The target is a bacterial metallopeptidase family protein.

Target sequence: MDMVIFESLIEDAIERIPKKFKKILEKENIKLLAREKTPDAIHDKFKNSIVFGVFIGVPHNKRSIFNIQSEPTRIELYKESFEQVFKKEEEIETQIVKTVIHEIGHYFGFSEEELRHYRV

Starting antibody Fv, numbered sequentially along each chain: VH: QVQLVQSGAEVKKPGASVKVSCKASGYTNEYSPLNWMRQAPGQGLEWMGWILIGYGPATYADKFQGRVTFTLDTSISTAYMELSRLRSDDTAVYYCAREVEDEEKNASYLIWGQGTLVTVSS VL: DVVMTQSPLSLPVTLGQPASISCRSSQSLLDSSGEDDLHWYLQKPGQSPQLLIYENSNRFSGVPDRFSGSGSGTDFTLKISRVEAEDVGVYYCMQTLQDPLTFGQGTKLEIK

The predicted pose of the binder on its target:
Amino acid sequence: MDMVIFESLIEDAIERIPKKFKKILEKENIKLLAREKTPDAIHDKFKNSIVFGVFIGVPHNKRSIFNIQSEPTRIELYKESFEQVFKKEEEIETQIVKTVIHEIGHYFGFSEEELRHYRV
Amino acid sequence: QVQLVQSGAEVKKPGASVKVSCKASGYTNEYSPLNWMRQAPGQGLEWMGWILIGYGPATYADKFQGRVTFTLDTSISTAYMELSRLRSDDTAVYYCAREVEDEEKNASYLIWGQGTLVTVSS
Amino acid sequence: DVVMTQSPLSLPVTLGQPASISCRSSQSLLDSSGEDDLHWYLQKPGQSPQLLIYENSNRFSGVPDRFSGSGSGTDFTLKISRVEAEDVGVYYCMQTLQDPLTFGQGTKLEIK
Repeated sequence: MDMVIFESLIEDAIERIPKKFKKILEKENIKLLAREKTPDAIHDKFKNSIVFGVFIGVPHNKRSIFNIQSEPTRIELYKESFEQVFKKEEEIETQIVKTVIHEIGHYFGFSEEELRHYRV
Repeated sequence: QVQLVQSGAEVKKPGASVKVSCKASGYTNEYSPLNWMRQAPGQGLEWMGWILIGYGPATYADKFQGRVTFTLDTSISTAYMELSRLRSDDTAVYYCAREVEDEEKNASYLIWGQGTLVTVSS
Repeated sequence: DVVMTQSPLSLPVTLGQPASISCRSSQSLLDSSGEDDLHWYLQKPGQSPQLLIYENSNRFSGVPDRFSGSGSGTDFTLKISRVEAEDVGVYYCMQTLQDPLTFGQGTKLEIK
């Protein structure tokens, strides 16, 4: 799909996220960014896995005043990853919602193992 | 028209555990925080933490960390709060409260269950 | 933790007269979207808390228009323009700006 269409699916997915979590994204200035592909560094770290998105930033419980020059806290979403698994835009939108909620768990400092335990 | 129906009153001895259920009916958001509160007799309200409906991560108030566990059974739209190693000062009415969004006003509020009295006595 | 302080803690009122309850927070409750994350509840004897006002100024469905919320930031007021017998109970303010959610101590409204 076109990147513009993927970005519109991200905007639609935001409306399905709990208001408590939308307020966190706004308060902490966490950006949702569309990317064409998973970066090589991330692909190498998670070999043989499809990575839909990553949280990039300092978790809430580890913040410091000396982190002011860092790149913006963000959740990156990888268009090609969604396209490898899903064909319909509706399915991609739903998976974006799940991915963003999962990555917000990382903002709270939960590990992948802990997040898997709480999945429903 | 979300409604939350909690399990019935319980009497427990010190050292036991209690598991309170909270069943949702009516339309709810796909993902919403469900809070747990309690109120000891004649006292104010105290927050115990929340669990995310639809996904499952939980946060616990420091006071209850290590004694309380929140769980979900999404197949029956039911959340659970389990409090272990009960003491007499855990005697309280326990409430679940779920976040609901008012889209017209761009606002949110809590809908509360009816409460569950837990009495801890020797 | 955000400390919520209510006053008065006891409020005897004559039927038909106005009543006013104050809630002060230890920090601003204004969120990033410009809303005050402050809510008012009434707990009637033997009942669960009933929502009156959410996000400071929004009256919940079915709540009479004699109830109103005002203020901003750290200072909030619940007003009852004409107290009725059904208004008896304990009033709580609650903030949802941040975890832990915290409540005022309660204000017991009684009819003189």

Every structure and binding outcome here is computed, and none is measured.

## Trial 1: VH E101W + VL Q98Y

Under VH E101W + VL Q98Y, predicted binding is far worse than for the starting design, which remains the current lead. VH E101, in CDR-H3, lies against target K19 and hydrogen-bonds to its backbone, while VL Q98, in CDR-L3, only grazes target K27. The variant cannot be placed reliably. Losing an acid beside a lysine is a plausible cost, but the mutations' effects cannot be separated.

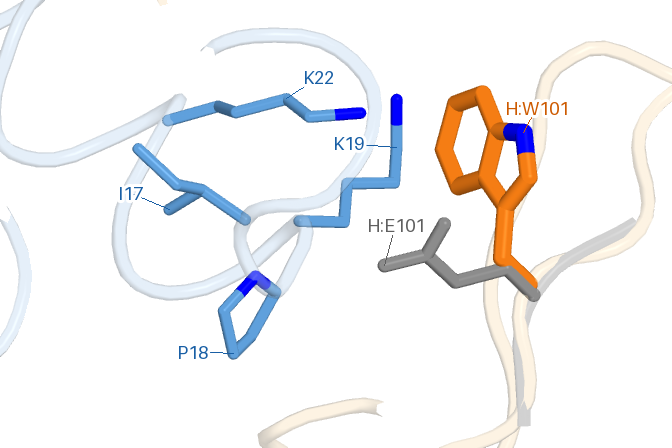
VH E101W overlaid on the earlier pose, with the old side chain gray, the new one orange, and target I17, P18, K19 and K22 blue. In every panel, a dashed line is a polar contact in that particular model; the text goes by what most predictions agree on, which may be fewer bonds.

## Trial 2: VL D37W

The VL D37W variant is predicted to be a better binder than the current lead, and replaces it. In CDR-L1, a salt bridge to target K23 gives way to tryptophan packing against that lysine.

The neighbors rearrange too. VL S33 gains a hydrogen bond to target K23, and VL E35 gains salt bridges to target K19 and K23. Meanwhile, VH N106 loses a hydrogen bond to target K19, and VL E55 its bridge to target K23. The benefit may come from this reorganization rather than from the ring itself.

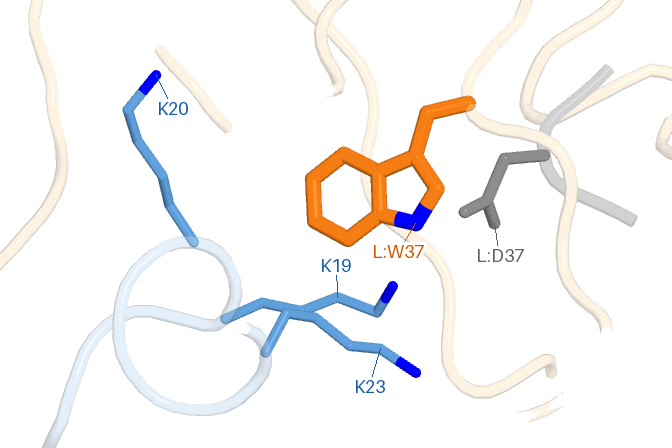
VL D37W with target K19, K20 and K23.

## Trial 3: VL S33Y

Compared with the current lead, VL S33Y is judged far worse in predicted binding. This CDR-L1 serine hydrogen-bonds to target K23. Tyrosine also has a hydroxyl, but may hold it too far out to serve. Without a trustworthy model of the complex, that remains an inference.

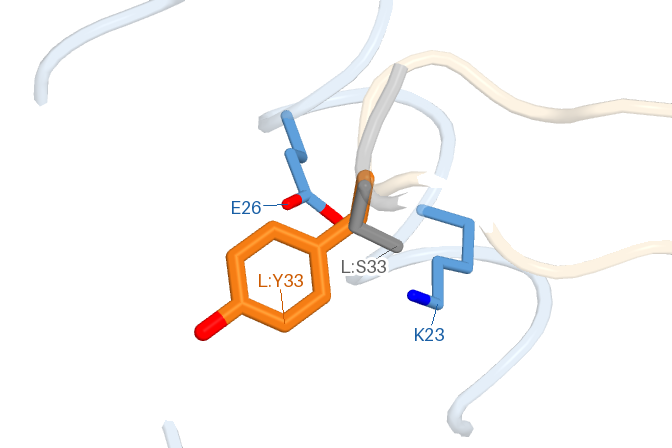
VL S33Y overlaid on the earlier pose, with target K23 and E26.

## Trial 4: VH Y31E

With VH Y31E, modelled binding is far worse. The CDR-H1 tyrosine rests on a nonpolar patch formed by target P18, V97 and I101. No dependable pose emerges for the variant, but glutamate probably sacrifices this packing and brings a charge to a surface that cannot compensate for it.

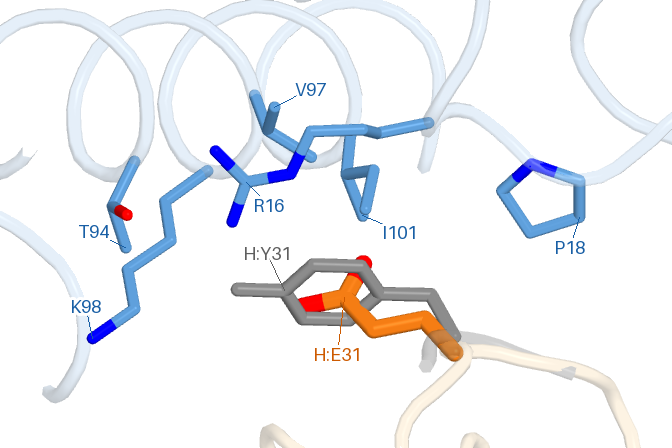
VH Y31E overlaid on the earlier pose, with target P18, V97, I101 and their neighbors.

## Trial 5: VH S108E

The VH S108E variant is expected to be a much poorer binder than the current lead. This CDR-H3 serine only brushes target K19. An acid might seem a natural partner, yet the variant finds no convincing placement. The contacts do not explain the loss, although crowding or repulsion among the loop's acids is possible.

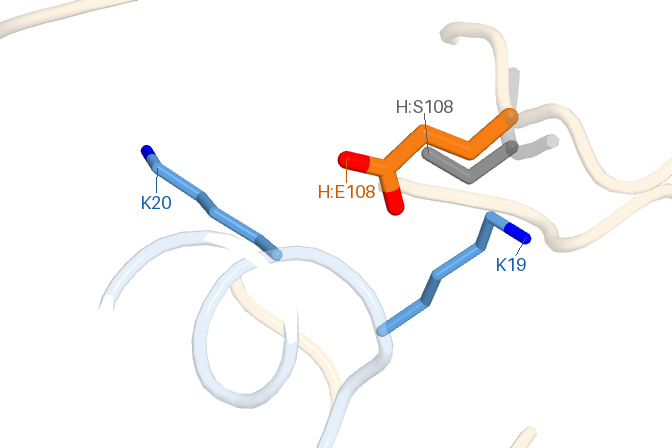
VH S108E with target K19 and K20.

## Trial 6: VL E55N + VL D99R

Set against the current lead, VL E55N + VL D99R has far worse computed binding. In the current lead, VL E55 in CDR-L2 forms a salt bridge with target K19, as VL D99 in CDR-L3 does with target K20. Neutralizing one acid and reversing the other's charge likely spoils this match. The variant's pose is uncertain, and neither mutation can be blamed alone.

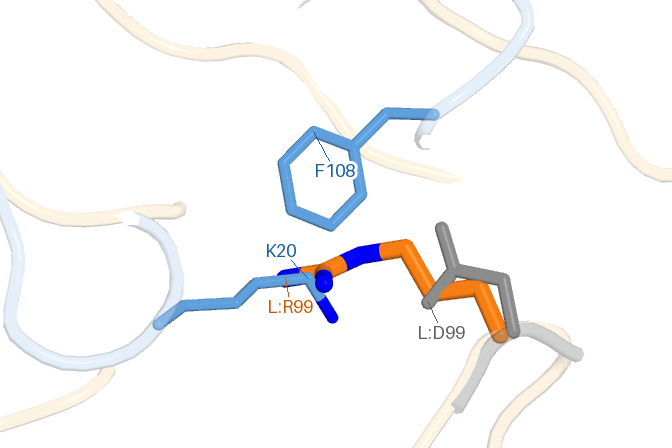
VL D99R overlaid on the earlier pose, with target K20 and F108.

## Trial 7: VH E99A

Under VH E99A, predicted binding is far worse. This CDR-H3 glutamate makes only marginal contact with target K20, and the variant has no reliable pose, so contacts alone cannot account for the drop. The acid may attract the lysines over a distance or support the loop's shape.

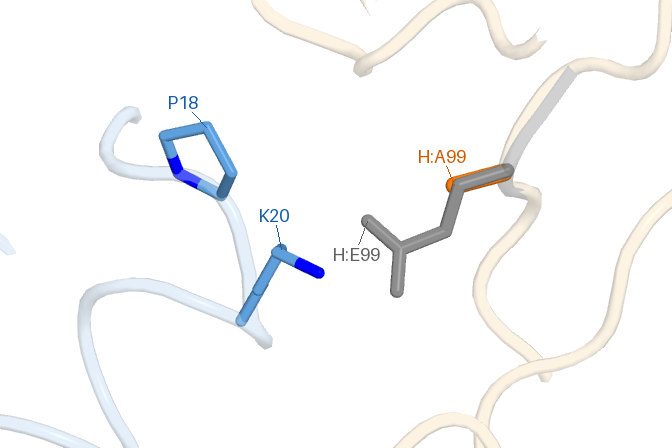
VH E99A overlaid on the earlier pose, with target P18 and K20.

## Trial 8: VH G56I

The VH G56I variant is modelled as a worse binder than the current lead. The CDR-H2 glycine scarcely reaches target Y118, whereas isoleucine packs against target F21, I101, F108 and L115. VH P33 and L52 also gain contact with target P18.

However, salt bridges disappear between VH E30 and target R16, and between VL E35 and target K23. These losses, or strain from replacing a flexible glycine, may outweigh the added hydrophobic contact.

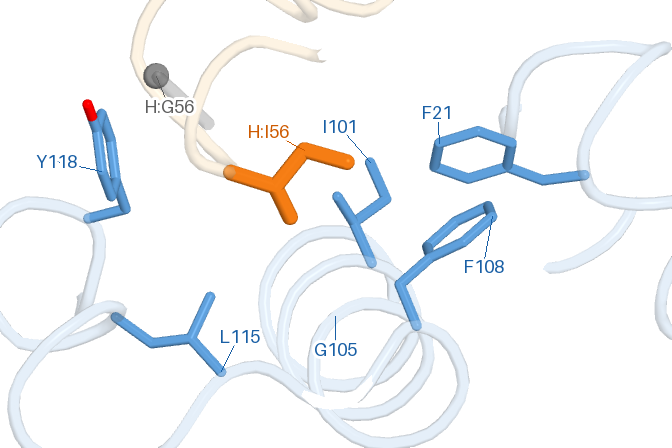
VH G56I with target F21, I101, F108, L115 and Y118, the old binder overlaid on the new pose.

## Trial 9: VH A58L

Compared with the current lead, VH A58L is judged worse in predicted binding. The CDR-H2 alanine lightly touches target F110 and E114, while leucine settles against target F21, F108 and F110. VH P33 also gains packing with target P18, and VH Y55 with target L115. These gains leave the decline unexplained: more contact need not mean a better design.

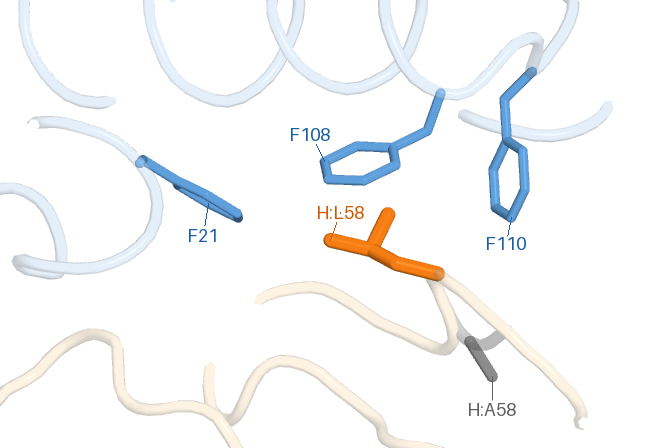
VH A58L with target F21, F108 and F110, the old binder overlaid on the new pose.

## Trial 10: VH P57T + VH A58S

With VH P57T + VH A58S, computed binding is far worse. VH P57 sits against target F110 and Y118, with VH A58 at the fringe of the contact. The variant cannot be positioned with confidence. Together, the mutations make CDR-H2 more polar and probably less rigid, which may suit this aromatic surface poorly.

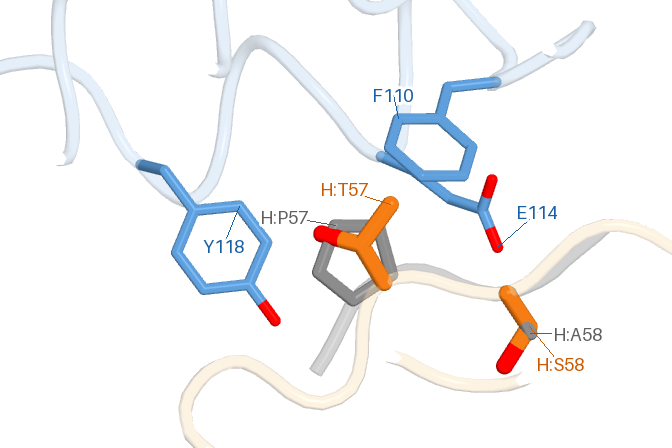
VH P57T + VH A58S overlaid on the earlier pose, with target F110, E114 and Y118.

## Trial 11: VL L97W

The VL L97W variant is predicted to be a better binder, and becomes the current lead with VL D37W retained. The CDR-L3 leucine has no consistent target contact, but tryptophan reaches target K23 and K27. Lysine's long hydrocarbon stem offers a packing surface, so this added reach plausibly helps.

Elsewhere, VH Y55 gains packing with target L115, VH S108 with target K19, and VL S32 adds a backbone hydrogen bond to target E26. VL S33 and E35 lose their polar links to target K23.

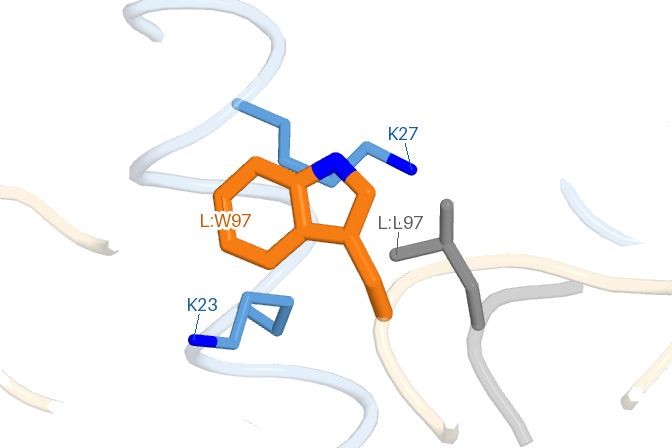
VL L97W with target K23 and K27.

## Trial 12: VL W37S

Set against the current lead, VL W37S has about the same modelled binding, and is not carried forward. Tryptophan's packing against target K19 and K23 is exchanged for a serine hydrogen bond to the latter. VL E55 loses its salt bridge to target K19, and VL W97 its packing against target K23.

The ring thus appears dispensable in this background. The gain in trial 2 may owe more to removing aspartate from an already acidic loop.

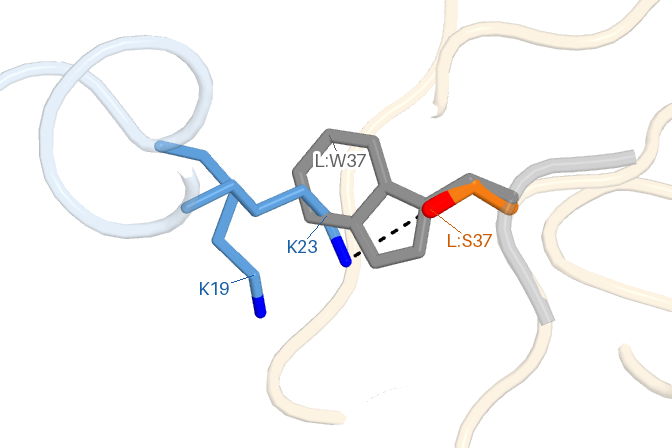
VL W37S with target K19 and K23.

## Trial 13: VL W97E

Under VL W97E, predicted binding is essentially unaffected, so the current lead keeps tryptophan. Glutamate engages the same lysines: it lies against target K23, hydrogen-bonds to it through the binder backbone, and forms a salt bridge with target K27. VL S32 loses its contacts with target E26. Engaging these lysines seems to matter more than whether a ring or a charge does so.

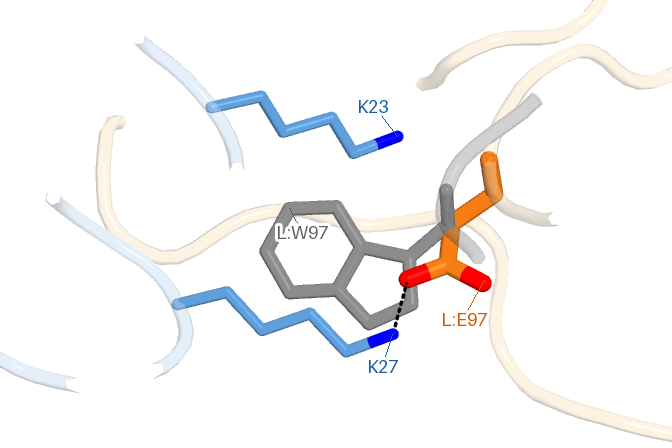
VL W97E with target K23 and K27.

## Trial 14: VH P33I + VH Y55F

The VH P33I + VH Y55F variant is predicted to be a far better binder than the current lead, and both mutations are kept. In CDR-H1, proline contacts target K20, while isoleucine also covers target P18 and F21. In CDR-H2, tyrosine lies against target I101, H102 and L115, whereas phenylalanine meets target K98, I101 and V120.

VH E99 now packs against target K19 and K20 and hydrogen-bonds to the former's backbone. VH Y31 loses contact with target I101, and VH N106 and VL S32 lose backbone hydrogen bonds to target K19 and E26, respectively. A closer nonpolar fit may explain the gain, but the credit belongs to the pair.

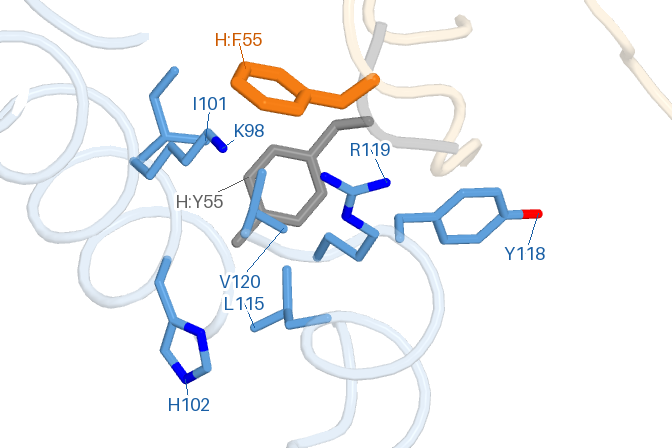
VH Y55F with target K98, I101, H102, L115, V120 and their neighbors.

## What the predictions favor

The best design carries VH P33I + VH Y55F + VL D37W + VL L97W. Its interface is confidently modelled, and its predicted binding is far better than at the start.

Final sequences: VH: QVQLVQSGAEVKKPGASVKVSCKASGYTNEYSILNWMRQAPGQGLEWMGWILIGFGPATYADKFQGRVTFTLDTSISTAYMELSRLRSDDTAVYYCAREVEDEEKNASYLIWGQGTLVTVSS VL: DVVMTQSPLSLPVTLGQPASISCRSSQSLLDSSGEDWLHWYLQKPGQSPQLLIYENSNRFSGVPDRFSGSGSGTDFTLKISRVEAEDVGVYYCMQTWQDPLTFGQGTKLEIK

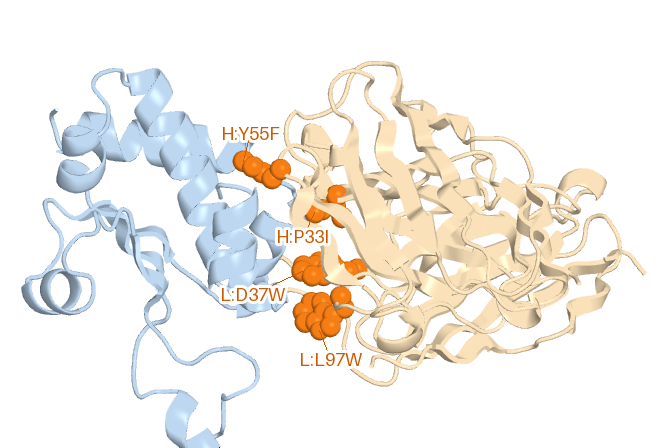
The whole final complex, with the target pale blue, the binder pale orange, and side chains that differ from the start as orange spheres.

The predictions favor nonpolar side chains over the target's hydrophobic surface. VH Y31, I33, W50, L52, F55 and P57 together cover target P18, F21, V97, I101, F108, F110 and Y118.

Around the target's basic residues, they favor well-placed acids. VH E99 and E101 engage target K19, while VH E30, VH E101, VL D99 and VL E55 pair with target R16, K22, K20 and K23, respectively. VL 37 suits a neutral residue, either tryptophan or serine. VL 97 suits a side chain that reaches target K27, either tryptophan or glutamate.

The predictions disfavor extra bulk at VH 56, VH 58 and VL 33, glutamate at VH 31 or VH 108, and alanine at VH 99. With less certainty about individual positions, the paired mutations also argue against making VH 57 and 58 polar or giving up the acids at VH 101, VL 55 and VL 99.